Scientist: The target is the ribosome-associated translation inhibitor RaiA from Kribbella.

Target sequence: MNTPVQLTVRGQVPEPDAKYAAGKVTQALNRLSTRVQHVHVVVSLGTNPANERPAAVEVEVVLDGSPLHVHATAATPAEAVDEAADRLRRQLSDVHDRSRSQRRIGAPRITVPVESEEDGDD

Starting minibinder: PDPRRRRKKLVVMATNRNDDPDRFYIRAFMANVEPDVPVKWRSVHTDYSRYTEAEARAAVRAVLARYGATAEIERDGNGNLSAEAIVLVVEQ

Co-folded model of the target and the binder:
């Protein structure tokens, strides 16, 4: 894993769940690690008792110089992490398939962004 | 040419929701395009509404229009939508 995962926690998210999020995202990106320029994971837990899905996970990735984003909500942080990781894997699989098809048409050039991601939202 | 206007790359995405794959949320990101400047993406729009696909397409077009752009909306193998454009942004 060449790029460190930036992690932001919002609300009273248990530390093990935050670490779980970083680990799951790292695992999902493992096969593409040299093509990843930036990774930011946000784990949040709301306090509104009417909200049946108070936990959320957002993942922002710059892959081959282009942004990719997933978001998932669930009842608990661990469930939201699992959902976000699954969605990330599906999007990564689609990117891989499109890259193979586009290579037959022509080689796309992806300018590798410099990994100077100072802001947590990007 | 207004010297306070910069060319930026805008990417607008509509992604289906994990709890309802027939509903979409909207995100948009913007990056510099100067050849000698490191590329940096930042979030410029977040809308976690629950749009139908038709509403999501309209929302994507509305974000593009906010920056004076139109673009083809592409659909990927997961049913997610995206559009890209080069736009002019006034710096402060």
């Amino acid at each position: 894993m060449n790029t460190p995962v930036q992690l932001t926690v919002r609300g009273q998210v248990p530390e093990p769940d935050a670490k779980y999020a970083a680990g799951k995202v790292t695992q999902a990106l493992n096969r593409l690690s040299t093509r990843v320029q930036h990774v930011h994971v946000v784990v949040s837990l709301g306090t509104n008792p009417a909200n049946e899905r108070p936990a959320a996970v957002e993942v922002e990735v710059v892959l081959d110089g282009s942004p990719l984003h997933v978001h998932a909500t669930a009842a608990t942080p661990a469930e939201a992490v699992d959902e976000a990781a699954d969605r990330l894997r599906r999007q990564l699989s689609d990117v891989h398939d499109r890259s193979r098809s586009q290579r037959r048409i022509g080689a796309p050039r992806i300018t590798v962004p410099v990994e100077s991601e100072e802001d947590g939202d990007d | 040419p207004d010297p306070r206007r910069r060319r930026k790359k805008l990417v607008v995405m509509a992604t289906n929701r994990n709890d309802d794959p027939d509903r979409f949320y909207i995100r948009a990101f913007m990056a510099n395009v100067e050849p000698d400047v490191p590329v940096k993406w930042r979030s410029v729009h977040t809308d976690y509404s629950r749009y139908t696909e038709a509403e999501a397409r309209a929302a994507v077009r509305a974000v593009l229009a906010r920056y004076g752009a139109t673009a083809e909306i592409e659909r990927d193998g997961n049913g997610n939508l995206s559009a890209e454009a080069i736009v002019l942004v006034v710096e402060q």

Colleague: All structures and outcomes here are computed predictions, with no binding measurements behind them.

Scientist: What does the binder replacement F29M do?

Colleague: Phe29, on the binder's second strand, rests against target Glu60, Pro67 and His69. The replacement is predicted to be deleterious, so the starting design remains the parent, the best design so far. Methionine loses the His69 contact, and the binder shifts, rearranging several hydrogen bonds. In this setting, the ring may help position the strand.

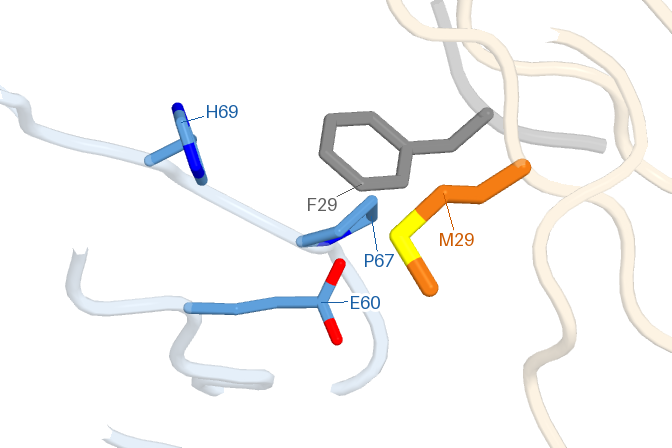
F29M beside target Glu60, Pro67 and His69, with the old side chain gray, the new one orange and target residues blue. Only one of the repeated predictions is pictured each time, with dashes for its possible hydrogen bonds; some don't hold up in repeat predictions, and the text doesn't count them.

Scientist: And R42K, on the third strand?

Colleague: Binder Arg42 has no lasting contact with the target. The step is predicted to be neutral and is not kept. Although the binder moves, lysine finds no partner either, which probably explains the indifference.

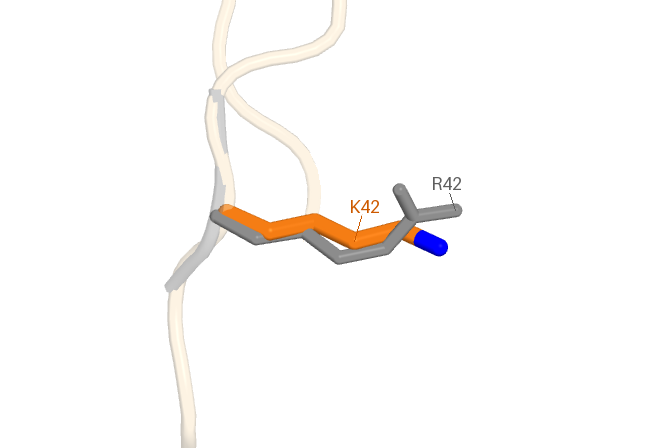
R42K, with the old binder overlaid on the new pose and no target residue near enough to draw.

Scientist: What about N78E?

Colleague: Asn78, in a binder loop, lies against target Arg90 and hydrogen-bonds to its backbone. Computed binding goes down. The variant cannot be placed reliably, so its contacts are unknown, but either added length or negative charge could be responsible.

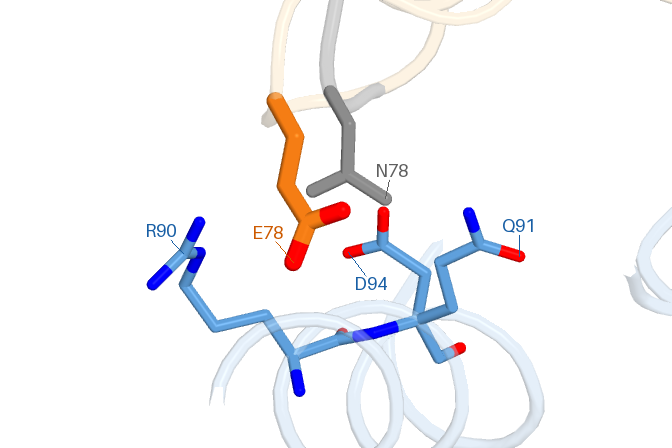
N78E near target Arg90, Gln91 and Asp94.

Scientist: How does the shorter acid, N78D, compare?

Colleague: It replaces the same amide at target Arg90 and is also predicted to bind worse than the parent, again with uncertain placement. Aspartate matches asparagine in size, suggesting that both acids suffer from losing a hydrogen-bond donor or bringing charge near target Asp94.

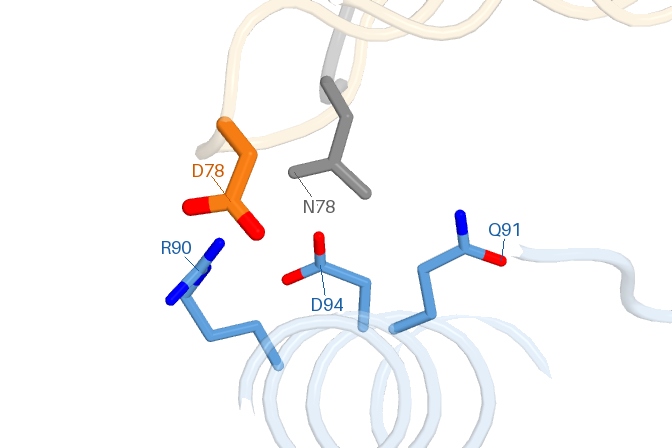
N78D near target Arg90, Gln91 and Asp94.

Scientist: What happens with D76G?

Colleague: Asp76, on the binder's fourth strand, touches target Asp94 despite their shared charge. Glycine is predicted to destabilize the complex greatly. No dependable arrangement emerges; perhaps glycine loosens the strand, costing more than any relief from repulsion.

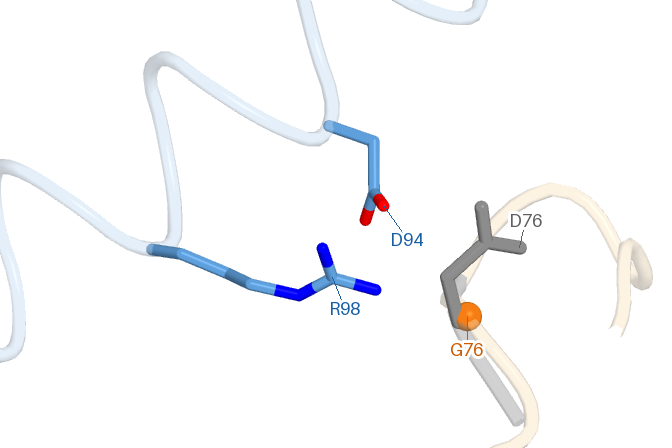
D76G with target Asp94 and Arg98.

Scientist: And R27A, on the second strand?

Colleague: Binder Arg27 forms salt bridges with target Glu58 and Glu60, and both touches and hydrogen-bonds to His69. Alanine is predicted to be beneficial, and this design becomes the parent. It still touches target His69, while a shift lets binder Tyr25 hydrogen-bond to that residue's backbone. Arginine's bulk may have obstructed a fit worth more than its salt bridges.

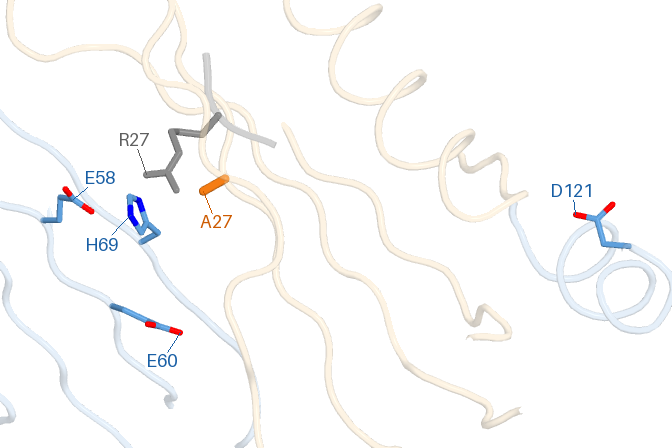
R27A with target Glu58, Glu60, His69 and Asp121.

Scientist: How does N18Y fare on that parent?

Colleague: Binder loop residue Asn18 nestles against target Ala72 and Arg87 and hydrogen-bonds to the Thr73 backbone. Computed binding drops sharply. There is no trustworthy placement to inspect, but the large ring plausibly overfills a site suited to a small polar group.

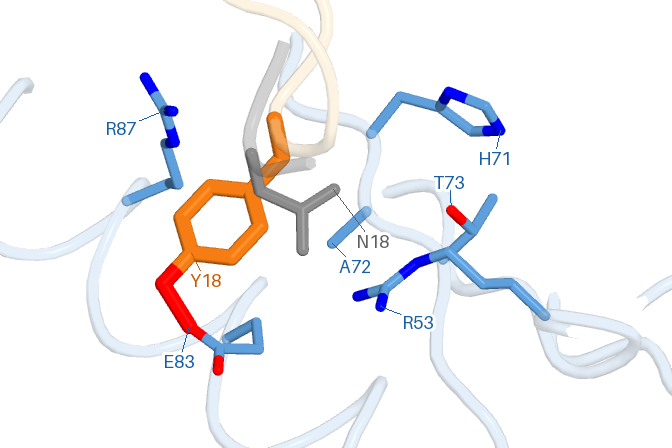
N18Y amid target residues including Ala72, Thr73 and Arg87.

Scientist: What of Y67F, in the helix?

Colleague: Binder Tyr67 makes no persistent target contact. Removing its hydroxyl is predicted to be neutral, so the parent stays. Phenylalanine does not engage the target either, and a shift costs binder Tyr25 its bond to the target His69 backbone without evident penalty.

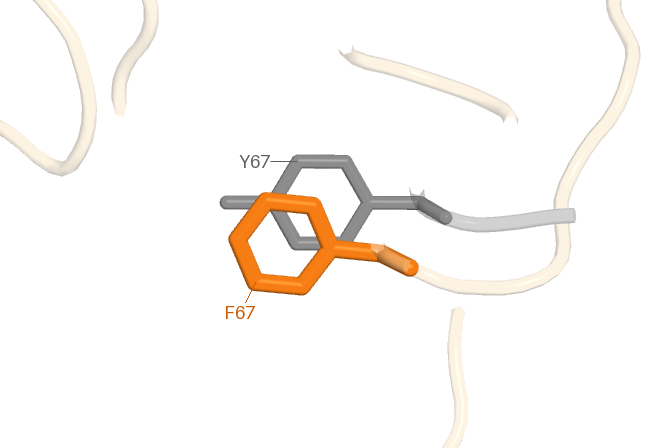
Y67F, with no target residue close enough to show.

Scientist: What does F29M do now that the binder carries Ala27?

Colleague: Binder Phe29 still lies against target Glu60, Pro67 and His69. This time computed binding goes up greatly, and methionine is carried forward. It touches target His38, Glu60, Val62 and Pro67. As the binder resettles, its Met13 reaches target Leu68 and His69, and its Lys9 takes over from its Trp41 in bonding to the target Gly65 backbone. The two parents differ only at position 27, so removing arginine apparently allows a fit that flexible methionine can exploit.

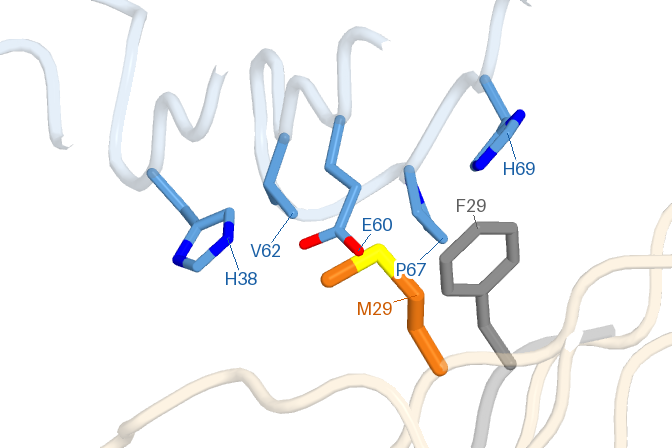
F29M with target His38, Glu60, Val62, Pro67 and His69.

Scientist: And Y48N?

Colleague: Tyr48, in a binder loop, covers target Glu58, His69 and His71 and hydrogen-bonds to Glu58. The replacement is computed to be highly unfavorable. Asparagine only grazes target His71, and the binder shifts, losing the bond from its Tyr25 to the target His69 backbone. The missing ring surface is the likely cause.

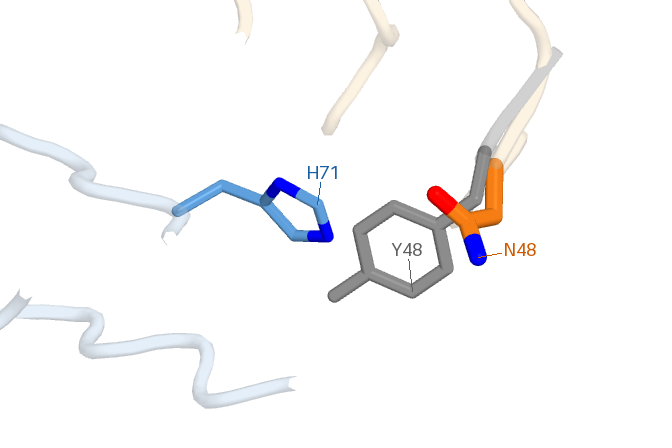
Y48N near target His71, with the old binder overlaid on the new pose.

Scientist: What about M29Y?

Colleague: Binder Met29 sits among target His38, Glu60, Val62 and Pro67. With tyrosine, the design is predicted to bind far worse. The ring hydrogen-bonds to target Glu60 and packs much as phenylalanine does, while the contacts recently gained by binder Lys9 and Met13 disappear. A rigid aromatic seems to prevent the seating that methionine permits.

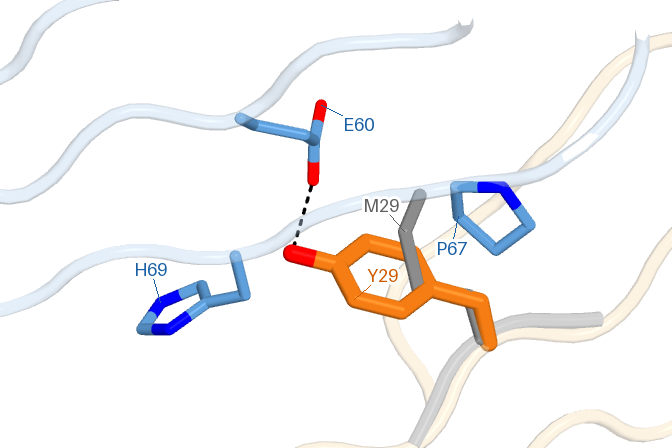
M29Y with target Glu60, Pro67 and His69, the old binder superposed on the new pose.

Scientist: How does T15N, on the first strand, turn out?

Colleague: Binder Thr15 only brushes target His69, Arg87 and Gln91. Asparagine is predicted to stabilize the complex and joins Ala27 and Met29 in the parent. It hydrogen-bonds to the target His69 backbone, though binder Met29 loses touch with target His38. The longer amide probably reaches a partner that threonine cannot.

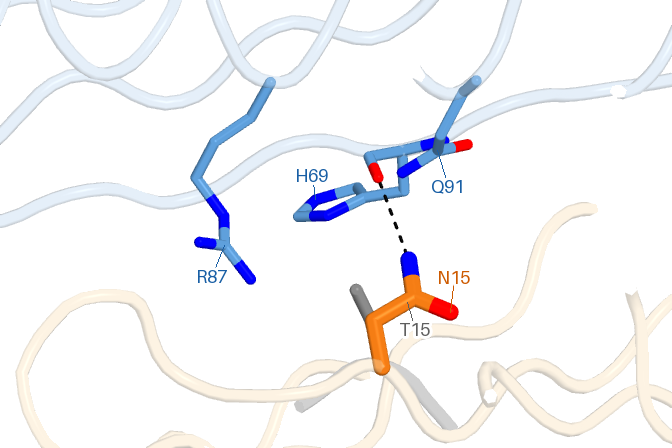
T15N with target His69, Arg87 and Gln91.

Scientist: And N15D at that same position?

Colleague: This replaces the amide bonded to the target His69 backbone, and is predicted to be strongly deleterious. Aspartate bonds to target Gln91 instead. Binder Asn16 gains a bond to target Arg87, while binder Asn78 stops packing against target Arg90. The His69 backbone likely needs a hydrogen-bond donor, which a carboxylate lacks.

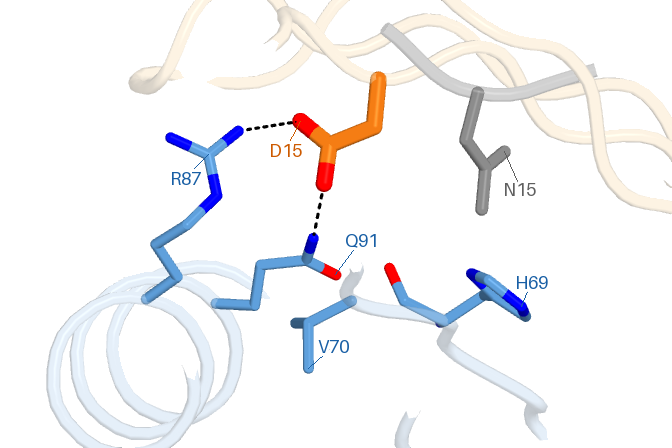
N15D with target His69, Val70, Arg87 and Gln91.

Scientist: What does Y25M do?

Colleague: Tyr25, on the binder's second strand, lies against target His69 and His71, hydrogen-bonding to both backbones and the His69 side chain. Computed binding goes down steeply. Methionine touches both histidines but makes none of those bonds, and the binder moves. A new bond from binder Asn15 to target His69 apparently cannot make up for the ring and hydroxyl.

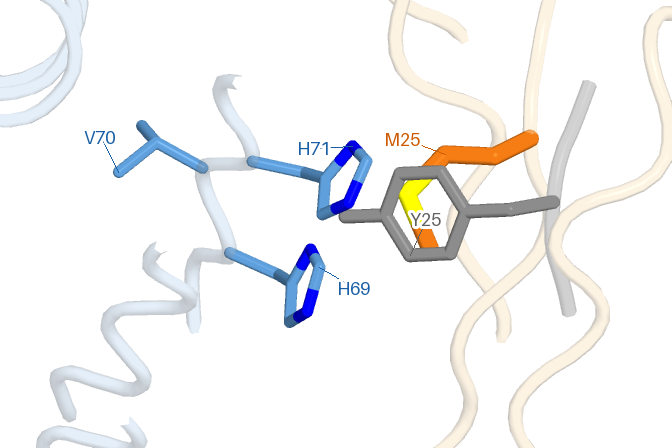
Y25M with target His69, Val70 and His71.

Scientist: What about K9R?

Colleague: Lys9, on the binder's first strand, hydrogen-bonds to the target Gly65 backbone. Computed binding is essentially unchanged, and lysine stays. Arginine makes the same bond, so either long donor seems adequate.

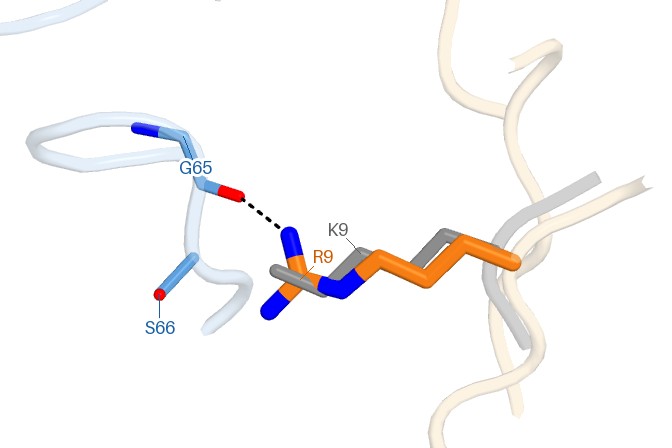
K9R beside target Gly65 and Ser66.

Scientist: And N18D?

Colleague: Binder Asn18 still contacts target Ala72, Arg87 and the Thr73 backbone. This step is predicted to be neutral and is not adopted. Aspartate preserves those contacts and forms a salt bridge with target Arg53, but binder Asp19 loses its own bridge there, and the new charge sits near target Glu83. Gains and losses may cancel.

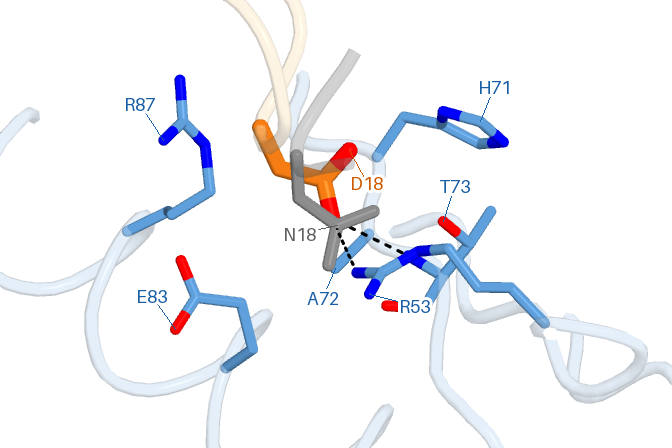
N18D amid target residues including Arg53, Thr73, Glu83 and Arg87.

Scientist: How does Y48F fare?

Colleague: Binder Tyr48 presents its ring to target Glu58, His69 and His71, and its hydroxyl to Glu58. The variant is predicted to bind about as well as the parent, which is retained. Phenylalanine keeps the packing without the hydrogen bond, and binder Asp19 loses its salt bridge to target Arg53. Taken with Y48N, this suggests that the ring matters more than the hydroxyl.

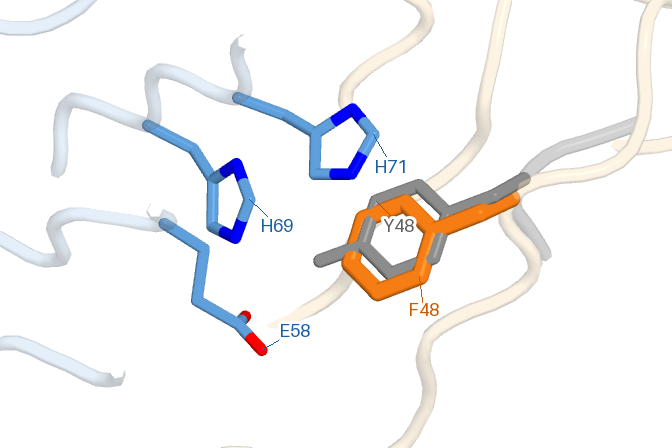
Y48F with target Glu58, His69 and His71.

Scientist: Which design comes out best overall?

Colleague: T15N/R27A/F29M, which has a confidently modelled interface and is predicted to bind far better than the start.

Its sequence: PDPRRRRKKLVVMANNRNDDPDRFYIAAMMANVEPDVPVKWRSVHTDYSRYTEAEARAAVRAVLARYGATAEIERDGNGNLSAEAIVLVVEQ

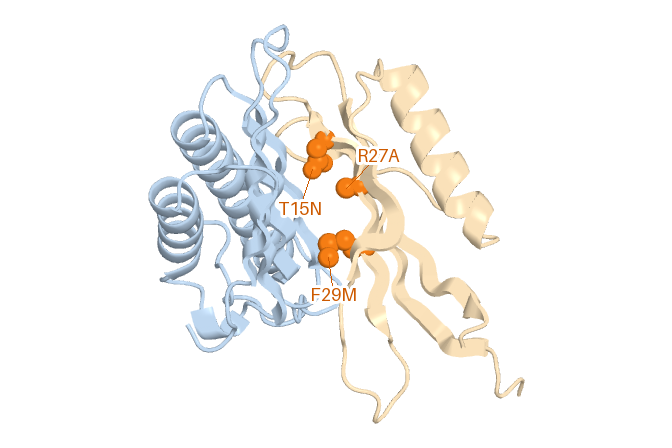
The whole final complex, with the target pale blue, the binder pale orange and the side chains of T15N/R27A/F29M as orange spheres.

Scientist: So what does this target want from a binder?

Colleague: The predictions favor packing and backbone hydrogen bonds along the target strand from Pro67 to His71. On the binder, that means a donor amide at 15, tyrosine at 25 and an aromatic ring at 48. They also favor small alanine at 27 and, once it is present, flexible methionine at 29, with binder Val11, Met13 and Trp41 gathered around target Pro67.

At the edges, they favor lysine or arginine at binder position 9, asparagine or aspartate at 18, and keeping Asp76 and Asn78 against the target helix. They argue against acids at 15 or 78, tyrosine at 18 or 29, glycine at 76, and giving up the rings at 25 or 48.